# Designing a nanobody against YafO

The target is the bacterial mRNA interferase YafO: MALTAEYSHVTWDSFFQPTFAVYPELESQLQAEFITYKSTGAPSNLLGRDAPFDFPPFAVDANVQHIHVNLHFQLTWSARQENYNRTSDHYLIYTEHMWDSGRFLLMGLITPAHERMPARDTRLLSYFSEVAEDFHAS

The starting binder is a 118-residue nanobody: QVQLQESGGGLVQAGGSLRLSCAASGTTLRIVAAGWYRQAPGKEREFVATITSGGRTNYADSVKGRFTISRDNAKNTVYLQMNSLKPEDTAVYYCAVALGPRHIGRYWGQGTQVTVSS

A model of the two together, with the target as the first chain:
């Protein structure tokens, strides 16, 4: 199945460009590894734990998900380590289109995640949920 | 097995109205988000309208003010009310639904023909 992943034009300046300015090869690497990961399910050295947000309900309903990213390759994930256990403080925030399976939108690279997306502060997640709902409308 | 039942299509005169329905059956899962798309012969599939889980609606510019998407949770059904129909609205209309919670299932209808005669 051919999969697609596109960077959100709406979120690019705020949530991708600052990181990609520092790590210019990451833009194409992240997109390519995301597609490979979704196509094969194989663990990678860049992309780790892949999970939906369980709270709040609006993020669940908007299908907002996140992948832990080994942003500076400072983490050593063993080859036998399950993908769920490959964690970091850098989240790729994304969604899959509600009906077009395999059509993904990449919405942000959030670092450090514990500060910018703490469980008690859902404002950024609310913003990404609105972006995702607009994507689902397309 | 989940089934989507589309209905309400057919032949109508320009200026007329139709109401399309898309009902999910064979499941206890509820429609949490839905959309309508259409495809005329020789053209790419075109977005028409969506309703999200939060109740936000969005419409293609070509149908704004004439079409209304709505949802009836008790009937697990999504509707597209189409008023002031034009020959340019002639197409096969497809519903698309996400079933919840957490949009576990995603389904497309088989399509229903809408033909608007002048």
């Amino acid at each position: 199945m051919a999969l697609t992943a596109e960077y959100s034009h709406v979120t690019w300046d705020s949530f991708f460009q600052p990181t990609f300015a520092v790590y210019p090869e990451l833009e194409s690497q992240l997109q390519a590894e995301f597609i490979t990961y979704k196509s094969t399910g194989a663990p990678s050295n860049l992309l780790g734990r892949d999970a939906p947000f369980d709270f709040p309900p609006f993020a669940v309903d908007a299908n907002v998900q996140h992948i832990h990213v080994n942003l500076h390759f400072q983490l050593t994930w063993s080859a036998r380590q399950e993908n769920y256990n490959r964690t970091s403080d850098h989240y790729l925030i994304y969604t899959e289109h509600m009906w077009d399976s395999g059509r993904f939108l990449l919405m942000g690279l959030i670092t450090p995640a514990h500060e910018r997306m703490p469980a008690r502060d859902t404002r950024l997640l609310s913003y990404f949920s609105e972006v995702a709902e607009d994507f689902h409308a397309s | 097995q989940v089934q989507l039942q589309e209905s309400g299509g057919g032949l109508v005169q320009a200026g007329g109205s139709l109401r399309l329905s898309c009902a999910a059956s064979g499941t206890t899962l509820r429609i949490v988000a839905a959309g309508w798309y259409r495809q005329a012969p020789g053209k790419e599939r075109e977005f028409v309208a969506t309703i999200t889980s939060g109740g936000r609606t969005n419409y293609a510019d070509s149908v704004k003010g004439r079409f209304t998407i709505s949802r009836d949770n008790a009937k697990n059904t999504v509707y597209l009310q189409m008023n002031s129909l034009k020959p340019e609205d002639t197409a096969v209309y497809y519903c698309a639904v996400a079933l919840g919670p957490r949009h576990i299932g995603r389904y497309w209808g088989q399509g229903t023909q809408v033909t608007v005669s002048s």

The site on YafO mixes hydrophobic and acidic surface. One loop presents Met98 and Trp99, with Glu96 on a strand nearby. A helix carries Glu130, Glu133, Asp134 and His136 and leads into the terminal Ala137 and Ser138, while the stretch from Pro52 to Asn63 adds Asp54 and Asp61.

All structures and binding effects here are computed, and it would take experiments to confirm them. Each variant is built on and compared with the parent, the best design so far. Residues are numbered sequentially along each chain, not by an antibody scheme.

Variant 1. The predicted effect of Arg106Tyr on affinity is detrimental. The swap trades a positive charge in CDR3 for an aromatic ring. Neither the starting design nor the variant can be placed reliably on YafO, so contacts cannot explain the loss.

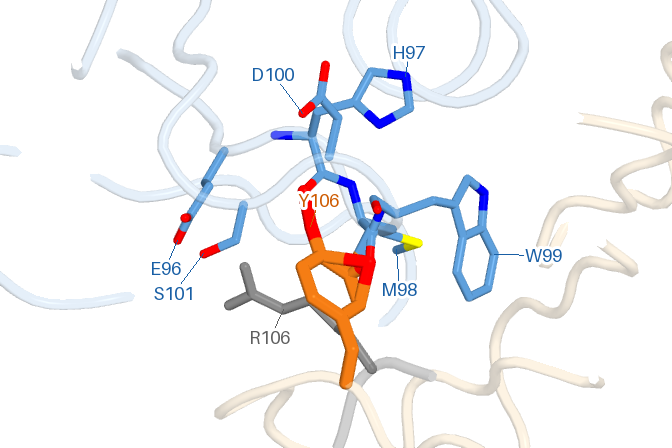
Arg106Tyr near target Met98, Trp99 and Ser101, with the old side chain gray, the new one orange and target residues blue. In every panel, a dashed line is a polar contact in that particular model; the text counts only contacts that most of the models share.

Variant 2. When introduced together, Thr50Asp and Arg56Lys are predicted to impair binding. These CDR2 swaps add an acid and exchange one positive side chain for another. The binding mode stays uncertain, and this pair alone cannot show which swap is responsible.

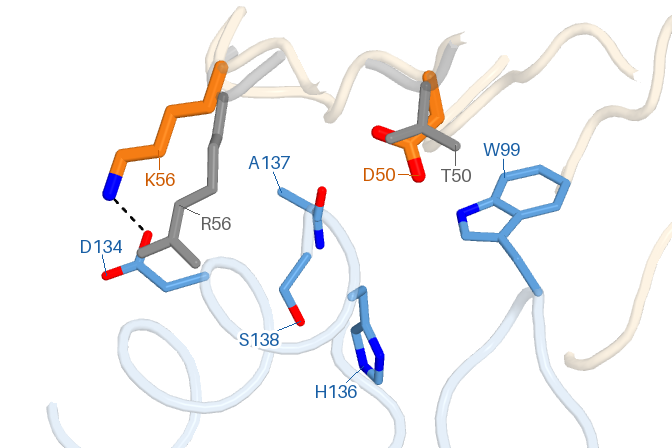
Thr50Asp and Arg56Lys near target Trp99, Asp134 and Ala137, with the old binder laid onto the new pose.

Variant 3. The Arg56Lys variant is no different from the parent in predicted binding. It too lacks a dependable pose. Since lysine is tolerated alone, the previous loss probably involves the binder's Asp50, whose charge may sit poorly against an acidic site.

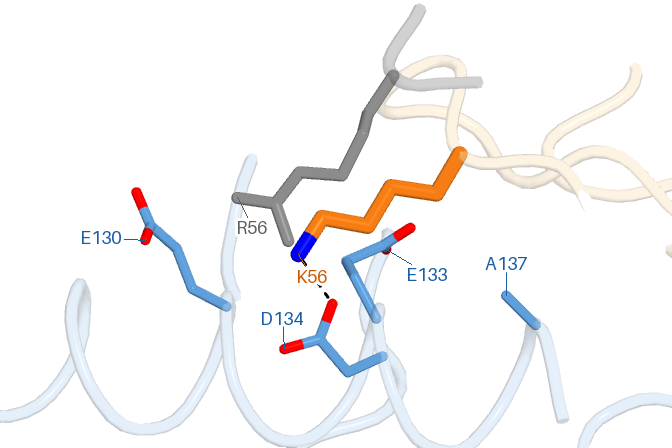
Arg56Lys beside target Glu130, Glu133 and Asp134.

Variant 4. In the Ala98Thr variant, modelled recognition of YafO is about the same. The parent offers no trustworthy contacts for comparison, but the new CDR3 threonine rests against target Met98 and Trp99. A slightly larger side chain seems to fit without adding much, and the swap is not kept.

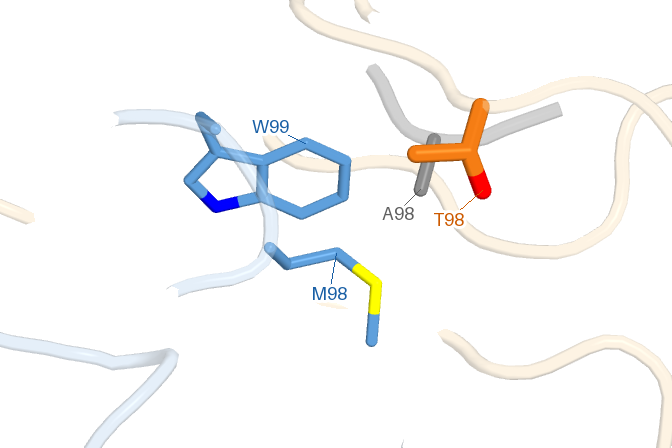
Ala98Thr beside target Met98 and Trp99.

Variant 5. Thr50Glu with Ala98Pro appears to impair binding in the model, and the pose is unresolved. An acid at binder position 50 again accompanies a loss, but proline could also distort the CDR3 backbone, so the two effects cannot be separated.

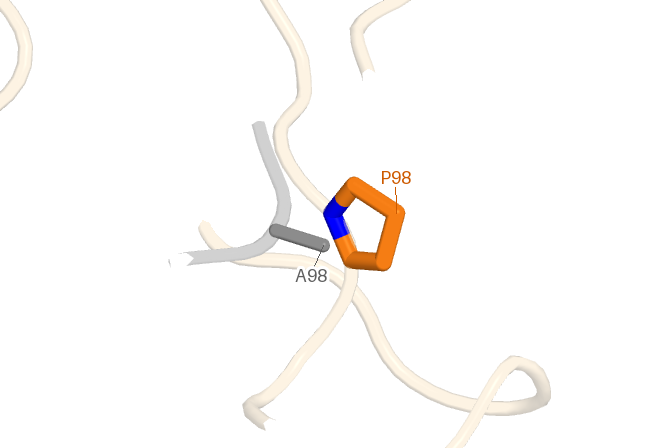
Ala98Pro, with the old binder laid onto the new pose and no target residue near enough to draw.

Variant 6. For the modelled complex, Val97Phe is an affinity-neutral change. The new CDR3 ring only grazes target Trp99, which may be why its extra hydrophobic surface earns nothing.

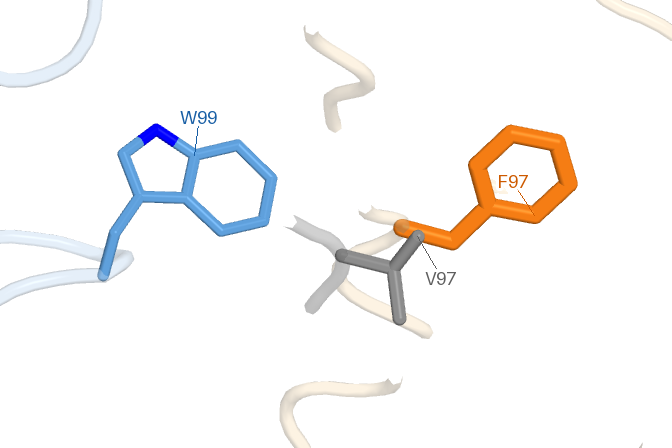
Val97Phe beside target Trp99.

Variant 7. The expected effect of Arg56Gln on affinity is detrimental. There is no reliable structure to read, but glutamine removes a positive charge that the tolerated lysine retains. This suggests that charge matters at this CDR2 position.

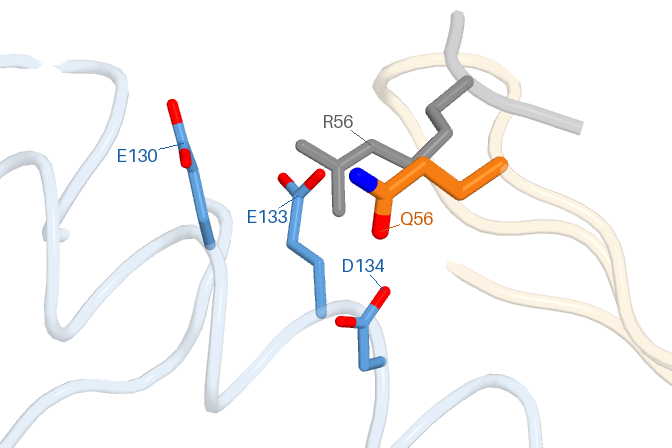
Arg56Gln beside target Glu130, Glu133 and Asp134.

Variant 8. When introduced into CDR2, Thr50Trp has essentially no effect on predicted binding. The large ring lies against target Trp99, Glu133 and His136, though these contacts bring no clear gain. The position seems to accept bulk more readily than negative charge, and the starting design remains the parent.

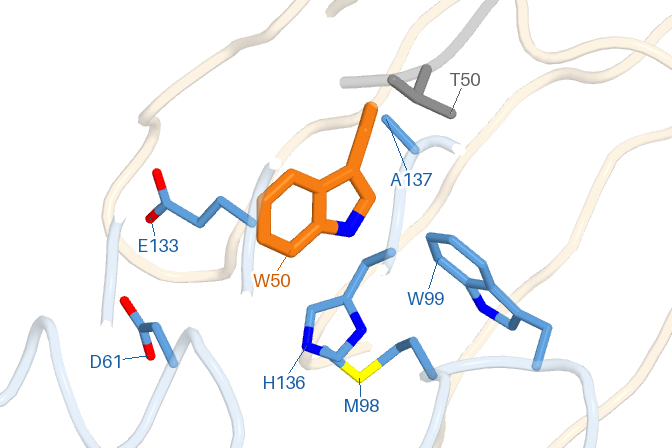
Thr50Trp among target Trp99, Glu133 and His136.

Variant 9. The Ala33Met variant is predicted to be a far stronger binder than the parent. Where the alanine design has no settled placement, the CDR1 methionine nestles against target Met98, Trp99, His136 and Ala137. Its long, flexible, nonpolar side chain plausibly anchors the binder by spanning YafO's hydrophobic loop and the end of its helix. This variant becomes the parent.

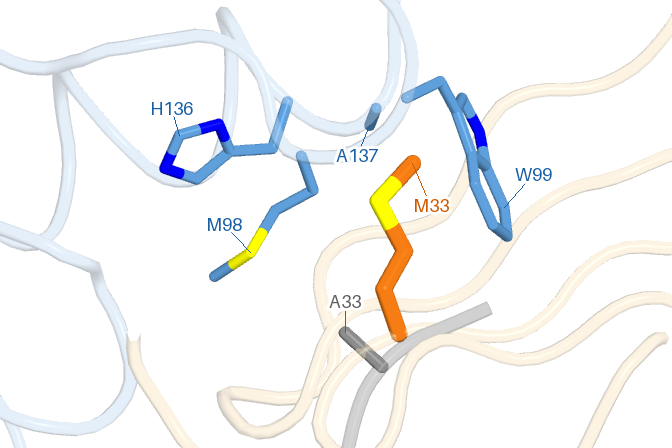
Ala33Met among target Met98, Trp99, His136 and Ala137.

Variant 10. With Arg56Glu and Arg102Met together, predicted recognition is far poorer. In the parent, CDR2's Arg56 forms salt bridges with target Glu130 and Asp134, while CDR3's Arg102 pairs with target Asp54 and leans on Pro52. The variant removes both positive charges, puts an acid where the target is already acidic, and no longer docks convincingly. Either swap could contribute.

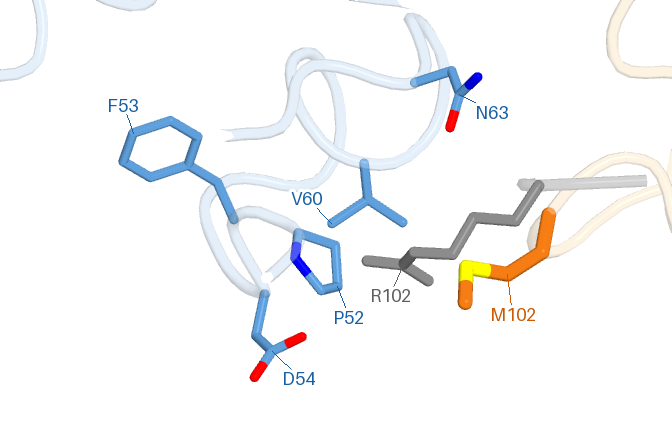
Arg102Met near target Pro52, Asp54 and Val60, with the variant laid onto the parent's pose.

Variant 11. Val32Phe appears to weaken computed binding. The CDR1 ring keeps valine's contact with target Met98 and also reaches Asp61. Despite some gains elsewhere, binder Arg30 loses its salt bridge to that aspartate, and binder Thr52 and Gly54 lose hydrogen bonds to target Glu133. The added packing probably does not repay those polar losses.

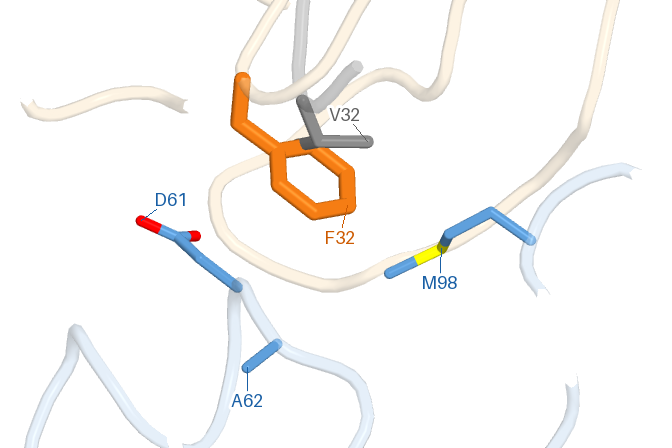
Val32Phe beside target Asp61, Ala62 and Met98.

Variant 12. For the modelled complex, Ala96Tyr is an affinity-reducing change. This CDR3 alanine sits against target Trp99, and tyrosine touches Met98 as well, but the binder shifts. New polar contacts form in CDR2, while binder Met33 parts from target Trp99 and binder Val32 from target Met98. The ring may be too large to preserve the parent's hydrophobic fit.

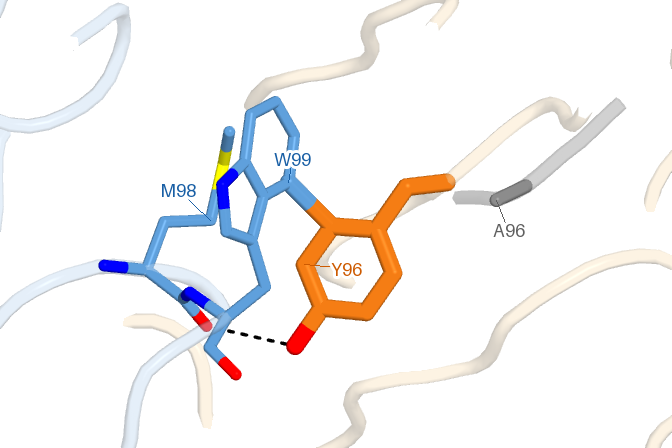
Ala96Tyr beside target Met98 and Trp99.

Variant 13. The computed effect of Ala34Met on affinity is detrimental. The CDR1 alanine just brushes target Trp99, and methionine finds no lasting partner on YafO. The pose moves, bringing framework Tyr37 and Phe47 into contact but breaking CDR2 hydrogen bonds to target Glu133 and Ala137. The cost seems indirect, perhaps from crowding within the nanobody.

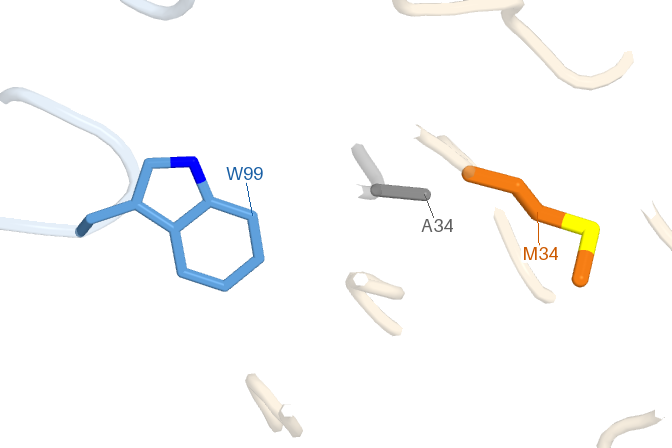
Ala34Met near target Trp99.

Variant 14. When introduced into CDR3, His103Arg improves predicted binding. Histidine hardly reaches target Met98, whereas arginine lies along Met98 and Asn63 and forms a salt bridge with Glu96. Both its length and its charge probably help. The binder also resettles, giving up some CDR1 and CDR2 contacts as framework Tyr37 meets target Trp99 and His136, and framework Phe47 meets target Ala137. The swap joins Ala33Met in the new parent.

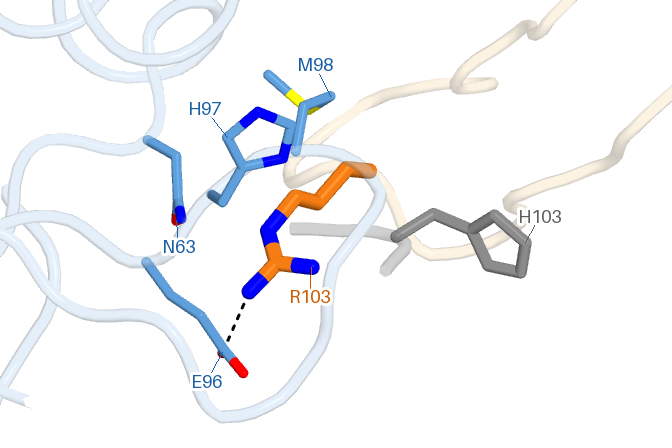
His103Arg beside target Asn63, Glu96 and Met98.

Variant 15. The Arg56Ile variant is expected to be a weaker binder than the parent. Arginine now forms salt bridges with target Glu133 and Asp134, which isoleucine replaces with only a nonpolar contact to Ala137. The pose shifts too, pulling binder Phe47 off the target's last residues. As with glutamine, the missing charge is a likely cause.

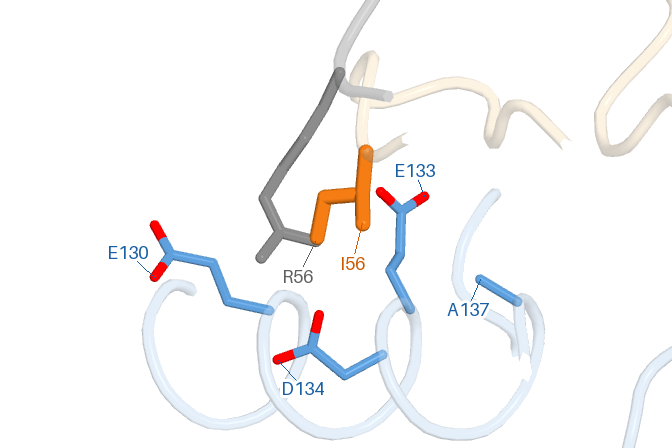
Arg56Ile near target Glu133, Asp134 and Ala137.

Variant 16. In the Arg56His variant, predicted recognition is poorer. Histidine makes hydrogen bonds to target Glu130 and Asp134, but the salt bridges disappear and the binder shifts much as it does with isoleucine. A shorter, mostly neutral side chain seems unable to replace a positive one here, even when it finds polar partners.

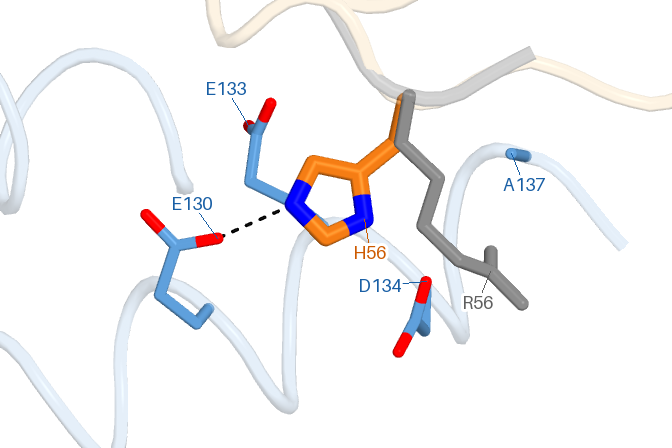
Arg56His near target Glu130, Glu133 and Asp134, with the old binder laid onto the new pose.

Variant 17. Arg103Phe appears to impair modelled binding. The ring keeps contact with target Asn63 and Met98 and adds Ala62 and His136, but it cannot form the salt bridge with Glu96. Binder Met33 and Tyr37 also lose their packing against target Trp99. With histidine and phenylalanine both trailing arginine, this CDR3 position seems to favor charge and reach over a ring.

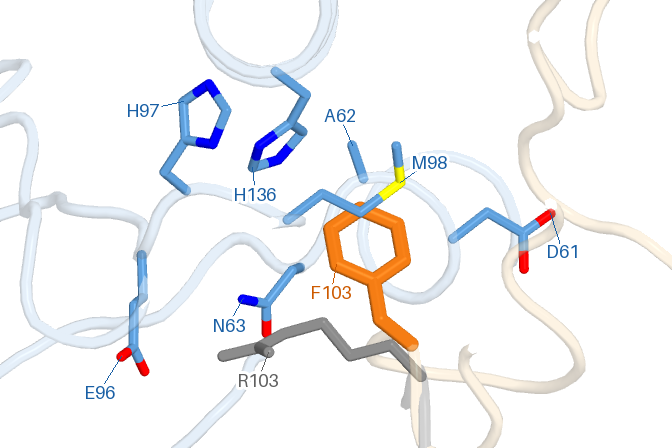
Arg103Phe among target Asn63, Glu96, Met98 and His136.

Variant 18. For the modelled complex, Thr52Ser with Arg106Tyr is an affinity-enhancing change. In CDR2, serine keeps threonine's contact with target Glu133. In CDR3, arginine touches target Trp99 and hydrogen-bonds to Ser101, while tyrosine lies across both and Met98 too. A binder backbone hydrogen bond from Val97 to target Trp99 is lost, but binder Tyr37 gains one to that tryptophan, and binder Met33 and Ser53 add packing. Both swaps are kept, and neither can take sole credit. Arg106Tyr alone is unfavorable in the starting design, so its value may depend on the serine or on the interface established since.

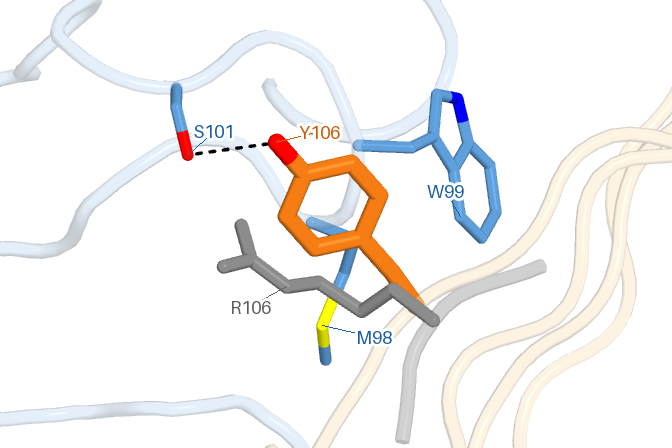
Arg106Tyr beside target Met98, Trp99 and Ser101.

The best design carries Ala33Met, Thr52Ser, His103Arg and Arg106Tyr. It has a confidently modelled interface and is predicted to bind far better than the start.

Its sequence is: QVQLQESGGGLVQAGGSLRLSCAASGTTLRIVMAGWYRQAPGKEREFVATISSGGRTNYADSVKGRFTISRDNAKNTVYLQMNSLKPEDTAVYYCAVALGPRRIGYYWGQGTQVTVSS

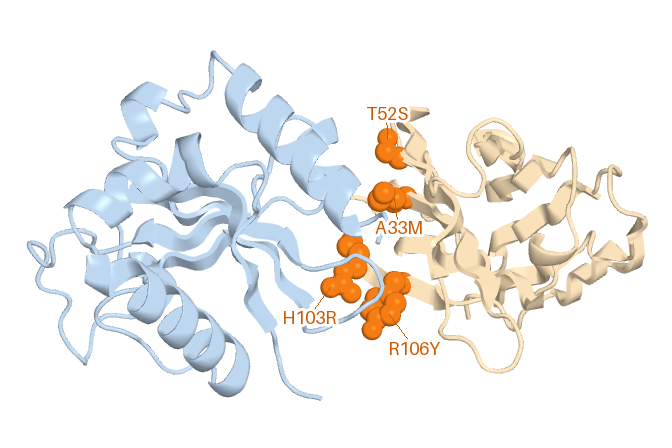
The final complex, with YafO pale blue, the nanobody pale orange and the side chains that differ from the start as orange spheres.

What YafO wants from a binder, according to these predictions, is first a close hydrophobic fit around its Met98 and Trp99. Methionine at binder position 33 gives the clearest gain. Binder Ala96, Ala98 and Tyr106 share that patch with framework Tyr37 and Trp108, while framework Phe47 covers the target's terminal residues.

Around this center, the predictions favor long, positive side chains facing the target's acids. Binder Arg56 pairs with target Glu133 and Asp134, and binder Arg103 with target Glu96. Binder Arg30 and Arg102 pair with target Asp61 and Asp54 respectively, although no single swap tests either.

The predictions argue against removing the charge at binder positions 56 and 103, and against the bulky replacements tried at 32, 34 and 96, which disturb contacts elsewhere. Acids at binder position 50 also look unfavorable, though that evidence comes only from paired swaps.